The target is a porin family protein from Myxococcota.

Target sequence: MHRLALAGTAALVLALPSLADARPITAGVGLGRLQAKADADGDASDTVQLYGRIGLTRRISGQLELQKITLDGTSAVGRTGTALLVVDLGSHPHLVPTMFAGFGIDRGDNGFGGDQTGHHIEGGFGLEYRASGGLVISADLRLGGRSVDQSDEVYPLAGVLPLYYPALPMREGEYRSARVGVGIRF

Starting binder sequence: DDDEVIDAIERVFLPFFAIGLENAEDGEVLPVILFIYFIFSSFVKRFRRQRERERERERERERE

This is the structural model for those sequences.
């Protein structure tokens, strides 16, 4: 039984290149802003992304993203990987509204000289212009939530809580983001 | 103001959801659209719940 399941999985993976030949693939980059809401104005950051998307059905696609988050005014960095389901909306061939949701994993600076890891869930919507030559220009808005799974322990004074909460590239809690991107559809 | 931003984001989102419902003539798209709506709405609610906690803290300070 387990060997048949493994063989079925291997056959599916080997079939992926054939599906890619018959299905639209988009690869691109993005730039944006992210702001975490942690009871105040929150931490604001610049973001950059690489993404890849593959059509699964007529309107549904899978997307993988790699993102770097750089906290404003610092060298503090977070990195994320996200998997999304994307739905193409409307009936216009060149101007395509989208909706999407997914989840991912995080790693980056914890604000005290160490590292933290975590995960996130996010959803959003966007608009894409798909030019006839394969150029894709996109913009989207996202809301999400992040949980910190592990953080290095750093306590500047024994038994005393910090007098401030440092800004973080990947603060636990809710966040919002906006991005624009450019890609190529094959 | 966070309330204004979240309200604006929700207002822009609703037309996208409406277009999605119009496009749900095949059955496989509708469940995904509803799932995305559920995720997005849950975060809108979480942002609003955080606002309610801020008001509760303000009321406690005013009692002093």
């Amino acid at each position: 039984m387990h060997r048949l399941a493994l063989a079925g999985t291997a056959a599916l993976v080997l079939a992926l290149p054939s599906l890619a030949d018959a299905r639209p693939i988009t690869a691109g980059v993005g730039l944006g802003r992210l702001q975490a809401k942690a009871d105040a104005d929150g931490d604001a950051s610049d973001t950059v992304q690489l993404y890849g998307r593959i059509g699964l059905t007529r309107r549904i696609s899978g997307q993988l993203e790699l993102q770097k988050i750089t906290l404003d005014g610092t060298s503090a960095v977070g990195r994320t990987g996200t998997a999304l389901l994307v739905v193409d909306l409307g009936s216009h061939p060149h101007l395509v509204p989208t909706m999407f949701a997914g989840f991912g994993i995080d790693r980056g600076d914890n604000g005290f000289g160490g590292d933290q890891t975590g995960h996130h869930i996010e959803g959003g919507f966007g608009l894409e212009y798909r030019a006839s030559g394969g150029l894709v220009i996109s913009a989207d808005l996202r809301l999400g939530g992040r949980s910190v799974d592990q953080s290095d322990e750093v306590y500047p004074l024994a038994g005393v809580l910090p007098l401030y909460y440092p800004a973080l590239p990947m603060r636990e809690g809710e966040y919002r983001s906006a991005r624009v991107g450019v890609g190529i559809r094959f | 103001d966070d309330d204004e931003v979240i309200d604006a984001i929700e207002r822009v989102f609703l037309p996208f959801f409406a277009i999605g419902l119009e496009n749900a003539e095949d059955g496989e798209v509708l469940p995904v659209i509803l799932f995305i709506y559920f995720i997005f709405s849950s975060f809108v609610k979480r942002f609003r719940r955080q606002r309610e906690r801020e008001r509760e803290r303000e009321r406690e300070r005013e009692r002093e």

All structures and outcomes here are predicted by a model, and none has been checked by experiment.

What does I36Y do in the binder's second helix?

Computed binding goes down sharply. Ile36 rests on the target's Met99, Phe100 and Ala101, whereas the tyrosine candidate has no reliable placement. This greasy strand surface probably cannot accommodate a larger ring with a polar tip.

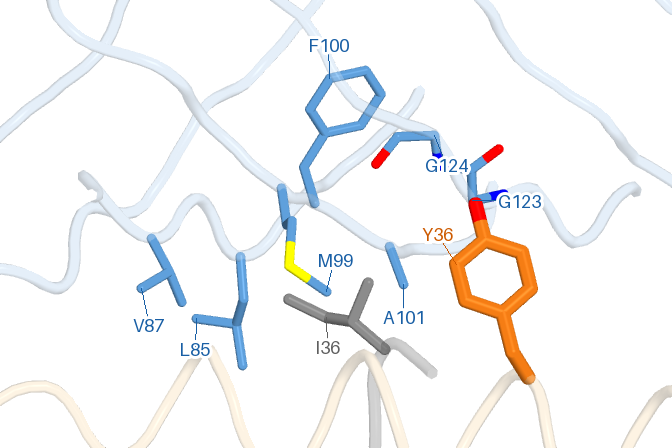
I36Y overlaid on the earlier pose near target Met99, Phe100 and Ala101, with the old side chain gray, the new one orange and target residues blue. In every panel, a dashed line is a polar contact in that particular model; only those that persist from model to model count as bonds in the text.

How does F40Y fare, one turn further along?

It is predicted to destabilize the complex severely. Phe40 lies across target Gly123, Gly124, Phe125 and Leu143, where the glycines leave room for a flat ring. With tyrosine the pose becomes uncertain, perhaps because its hydroxyl would be buried without a partner.

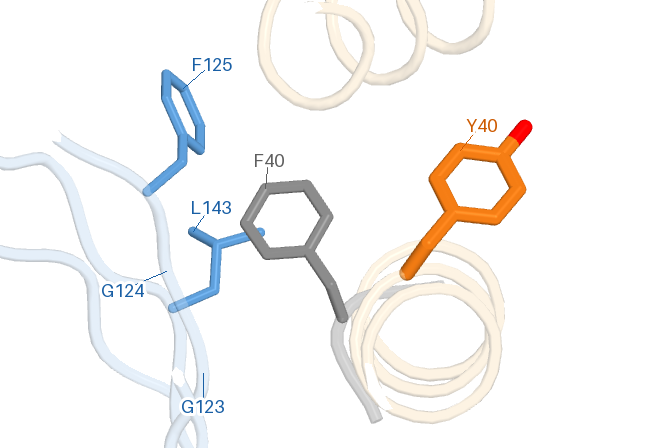
F40Y overlaid on the earlier pose, with target Gly123, Gly124, Phe125 and Leu143.

What comes of E10L+V12G+Y37F, spread over both helices?

The set is computed to be highly unfavorable, with no dependable binding mode. In the running best, Val12 leans on target Phe125, Tyr37 grazes target Met99, and Glu10 has no lasting contact. Glycine could cost both packing and helix stability, but its effect is not isolated.

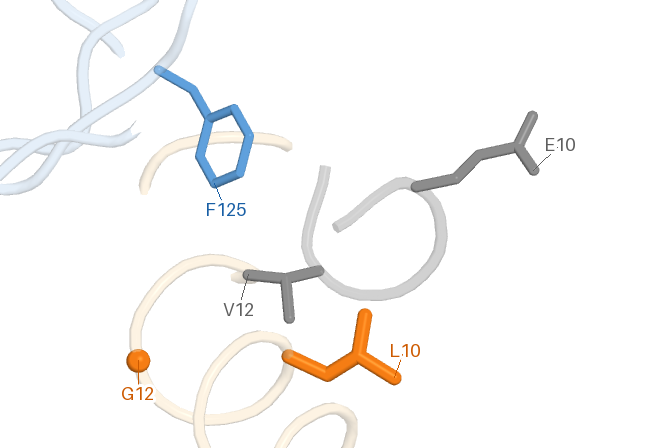
V12G and E10L superimposed on the earlier pose, with target Phe125.

And F16I+F47M+E54H?

This candidate is predicted to weaken binding greatly, and its placement is unclear. Phe16 in the first helix normally meets target Leu89, Pro97, Phe125 and Gly126, while Phe47 in the second meets target Lys37, Leu143, Glu174 and Tyr175. Losing both rings may outweigh any relief from removing Glu54's negative charge near target Asp39.

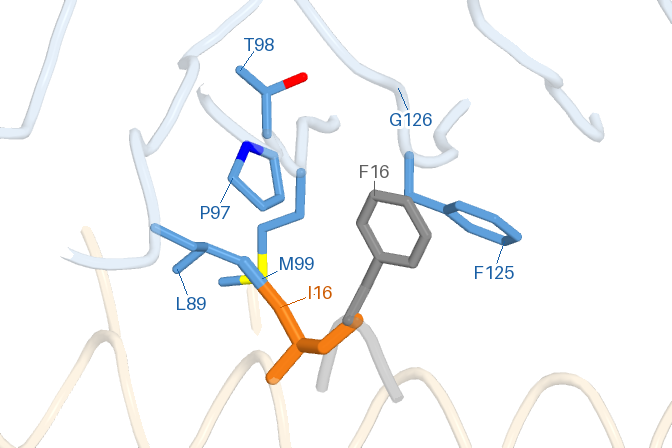
F16I among target Leu89, Pro97, Phe125 and Gly126.

How does the complex respond to D2N+F43Y+F47Y?

Computed binding falls steeply, and no trustworthy pose emerges. Asparagine removes the charge behind Asp2's salt bridge to target Arg176. The tyrosines add hydroxyls to rings that both touch target Leu143, with Phe43 also covering target Ile121, Glu122, Gly144 and Gly145. Either kind of change could be responsible.

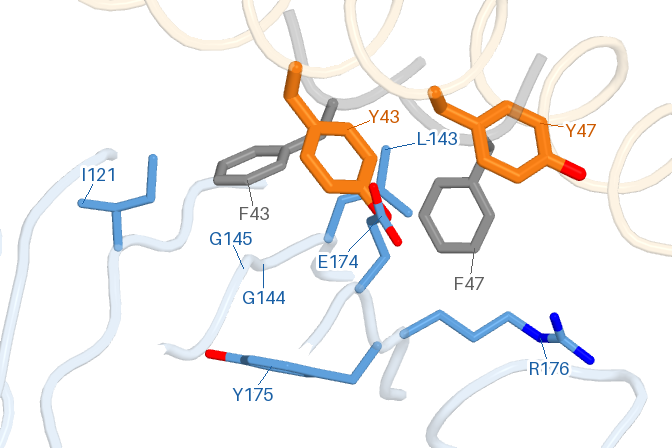
F43Y and F47Y near target Ile121, Leu143, Glu174 and Tyr175.

What about I6D+I19V+Y37F?

It is computed to be strongly unfavorable and leaves the pose unresolved. On the first helix, Ile6 brushes target Leu143 and Ile19 sits against target Leu89, so these swaps put charge near one leucine and shorten the reach to the other. Both are plausible costs, though removing Tyr37's hydroxyl near target Met99 may also matter.

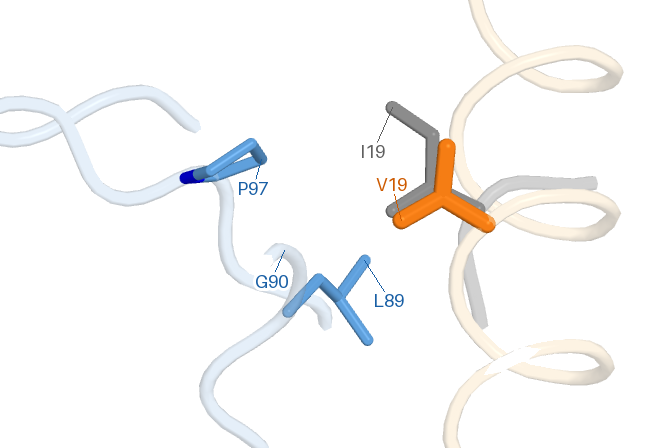
I19V beside target Leu89, Gly90 and Pro97.

What happens with V32R, early in the second helix?

The swap is predicted to destabilize the complex markedly. Val32 nestles against target Ile60 and Val87, but the arginine version cannot be placed with confidence. A long, charged side chain seems ill suited to this hydrophobic patch.

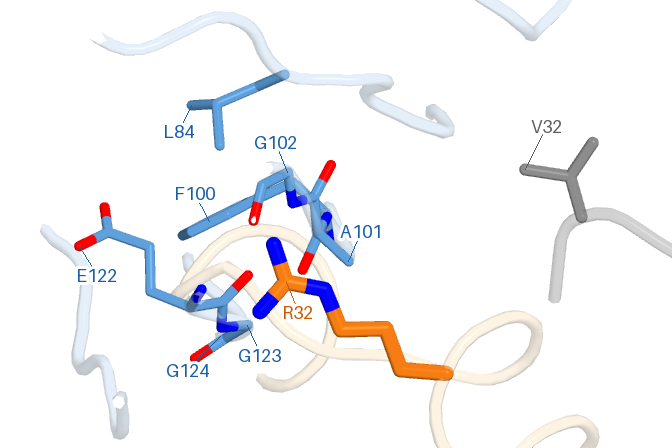
V32R overlaid on the earlier pose, with target Leu84, Phe100, Ala101 and Glu122.

Where does Q50Y, further down that helix, lead?

Computed binding drops a long way. Gln50 lies against target Lys37, and with tyrosine no clear bound arrangement remains. This polar loop may prefer a slim, flexible amide, although the old contact hardly explains so large a loss.

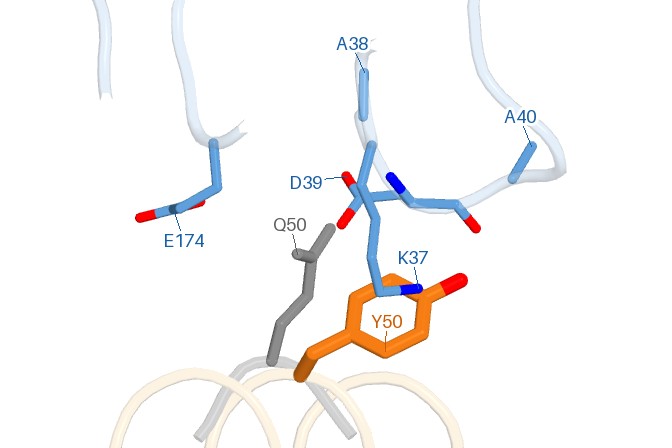
Q50Y superimposed on the earlier pose near target Lys37, Ala38, Asp39 and Glu174.

What is the effect of F43Q in the second helix?

It is predicted to strengthen binding, and the candidate becomes the running best. Gln43 gives up the ring's contacts with target Ile121 and Glu122, keeps Leu143 and Gly144, and forms a hydrogen bond to the backbone of target Gly145. That bond plausibly repays the lost packing. Elsewhere, Val32 gains target Leu85 and Ile36 gains target Val87, while Phe47 leaves target Leu143.

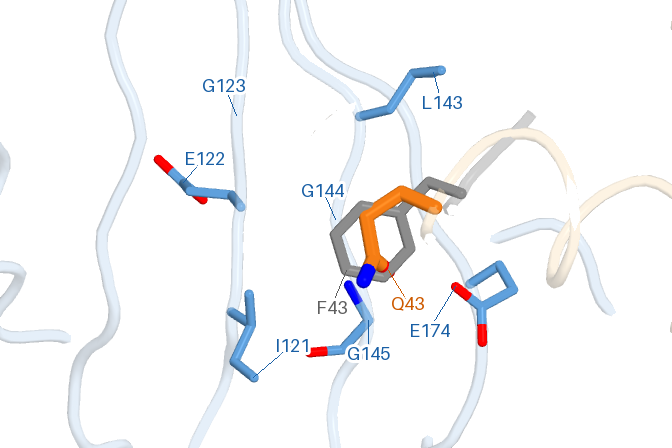
F43Q with target Ile121, Leu143, Gly144 and Gly145.

With Gln43 in place, what does the neighboring swap V44R do?

It is computed to be very unfavorable. Val44 presses on target Leu143, and the arginine candidate lacks a credible pose. As at binder position 32, the likely trouble is a bulky charged group against a hydrophobic surface.

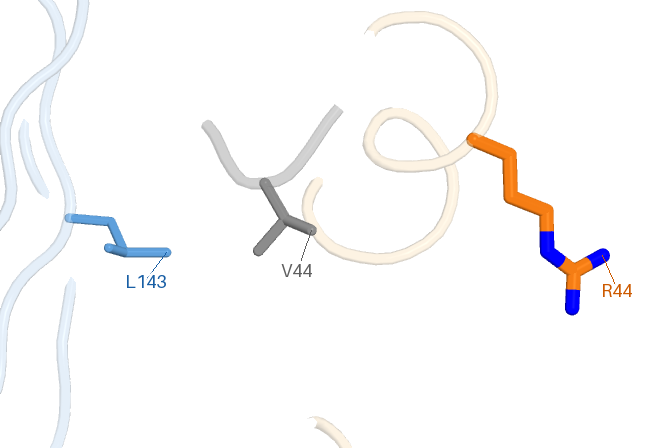
V44R overlaid on the earlier pose beside target Leu143.

How does E4D+I33A+Q43F compare with the running best?

Computed binding is far lower, and the binder's position becomes uncertain. Restoring Phe43 removes the amide that bonds to target Gly145, and alanine trims the side chain with which Ile33 reaches target Val87. Glu4 has no stable contact, so the other swaps are likelier causes, though their shares are unknown.

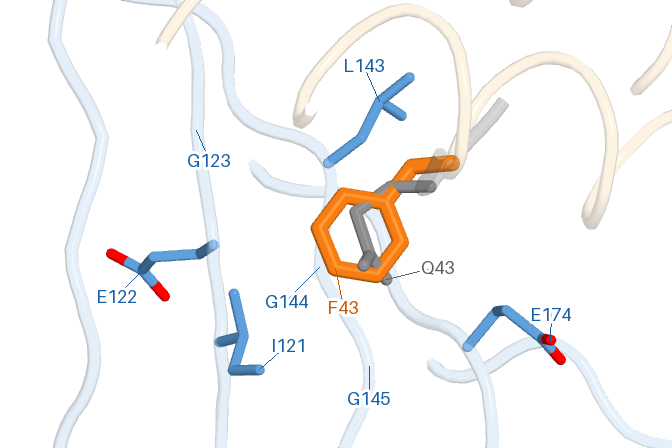
Q43F near target Ile121, Leu143, Gly144 and Gly145.

What follows from V29A+F38K+E54Y, all in the second helix?

The combination is predicted to stabilize the complex, and all three swaps join the running best. Val29 lay against target Arg59, whereas Ala29 only skims target Ile60 and Val87. Position 38 makes no steady contact before or after. Tyr54 makes none either, but it removes a negative charge near target Asp39.

Less repulsion, or a more polar outer face, might explain the gain, but no swap can be credited alone. Meanwhile Phe16 loses a contact with target Met99, and Asn23 leaves target Arg59 and trades its hydrogen bond to the target Gly90 backbone for simple packing.

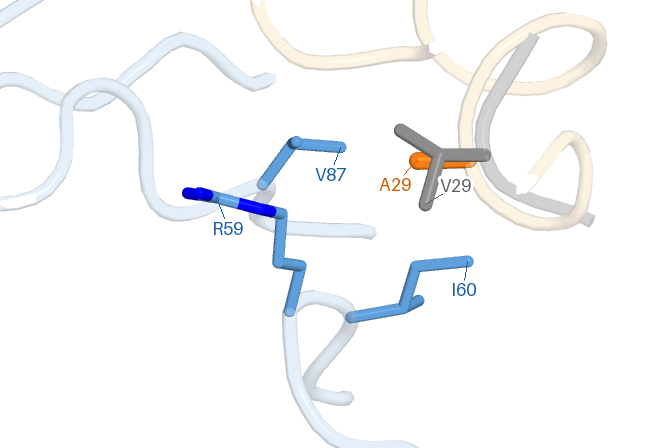
V29A beside target Arg59, Ile60 and Val87.

What does E28V do in the loop between the binder's helices?

It is predicted to weaken binding substantially, with no reliable pose. Glu28 only lightly touches target Thr57 and Ile60, so contacts do not explain the result. A branched valine might distort the turn that aligns the helices.

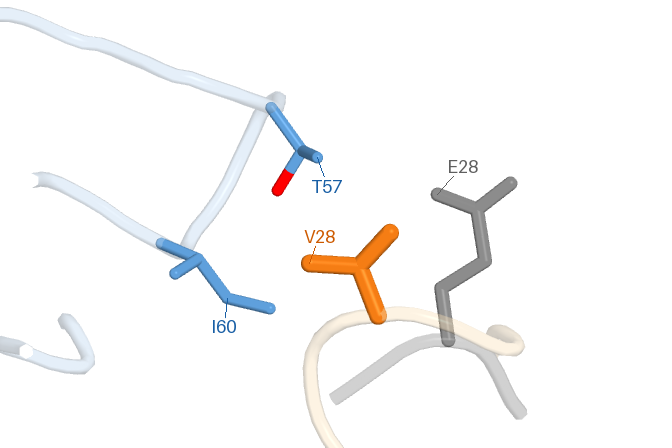
E28V superimposed on the earlier pose, with target Thr57 and Ile60.

How does I36Y behave in the present running best?

Computed binding again goes down heavily. Ile36 now fits against target Val87 as well as Met99, Phe100 and Ala101, and tyrosine once more leaves the placement in doubt. The same result in two backgrounds suggests a local preference for the compact aliphatic side chain.

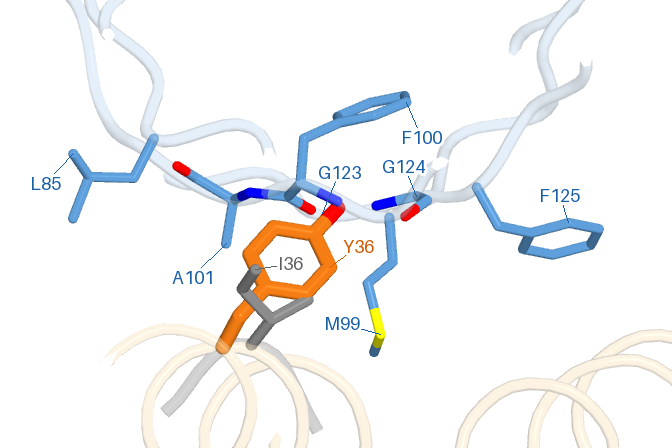
I36Y overlaid on the earlier pose near target Leu85, Met99, Phe100 and Ala101.

And D26E, in the binder's loop?

This swap is computed to be unfavorable. Asp26 forms a salt bridge with target Arg58, while Glu26 holds no consistent contact. Since the charge is unchanged, the extra methylene probably spoils the geometry of the pair.

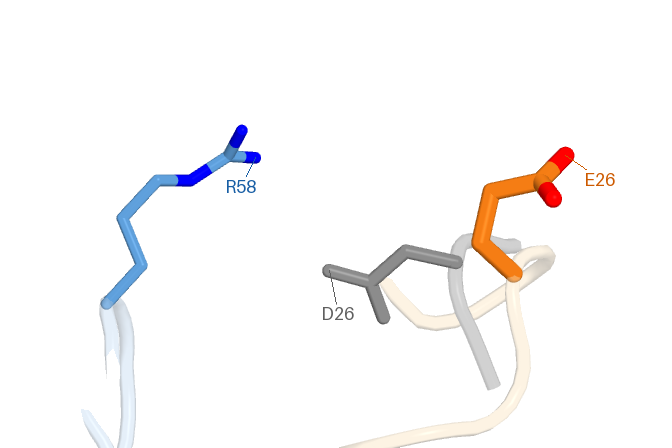
D26E beside target Arg58.

What does P15V bring to the first helix?

Computed binding goes up, and the swap is kept. Neither proline nor valine steadily touches the target here, but Phe17 now reaches target Met99 and Ala29 reaches target Arg59. The benefit is probably indirect: valine supplies the backbone NH that proline lacks, which may let the helix settle more regularly.

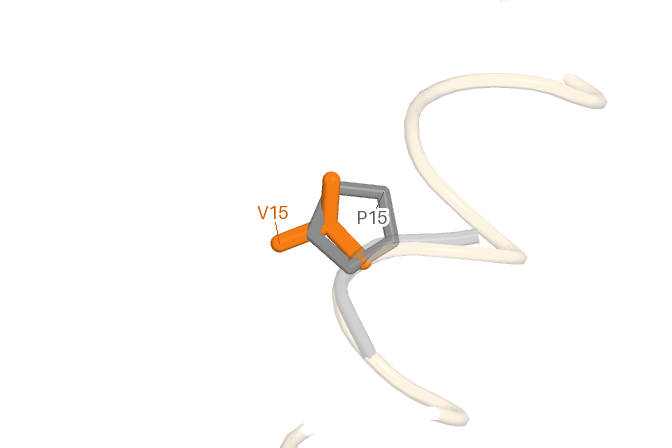
P15V, with no target residue close enough to be drawn.

Which design ranks highest overall?

It carries P15V+V29A+F38K+F43Q+E54Y and is predicted to bind far better than the start, with a confidently modelled interface.

Final binder sequence: DDDEVIDAIERVFLVFFAIGLENAEDGEALPVILFIYKIFSSQVKRFRRQRERYRERERERERE

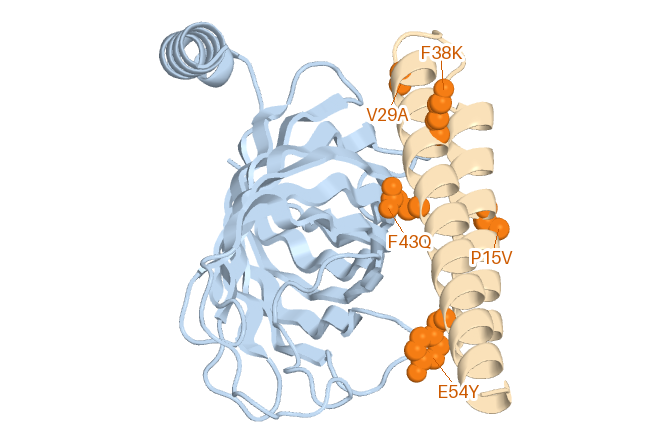
The final complex, with the target pale blue, the binder pale orange and side chains that differ from the start as orange spheres.

What does this target want from a binder?

The predictions favor a hydrophobic face laid across the target's strands. On the first helix, Ile9, Val12, Phe13 and Phe16 gather around target Phe125. On the second, aliphatic Val32, Ile33 and Ile36 cover the region of target Val87 and Met99, Phe40 lays a plain aromatic ring over target Gly123 and Gly124, and Val44 meets target Leu143. Further along, Phe47 lies against target Glu174 and Tyr175.

Polar groups are favored where they have a well-placed partner: Gln43 with the backbone of target Gly145, Gln50 with that of target Glu174, Asp2 with target Arg176, and the short Asp26 with target Arg58. Valine is preferred to proline at binder position 15, and removing the acid near target Asp39 may help, though that change is seen only in combinations.

The predictions argue against arginine at binder positions 32 and 44, tyrosine at 36, 40 and 50, valine at 28 and a longer acid at 26. Shrinking the hydrophobic contact residues at 12, 16, 19, 33 and 47 also looks risky, although that evidence comes only from combined swaps.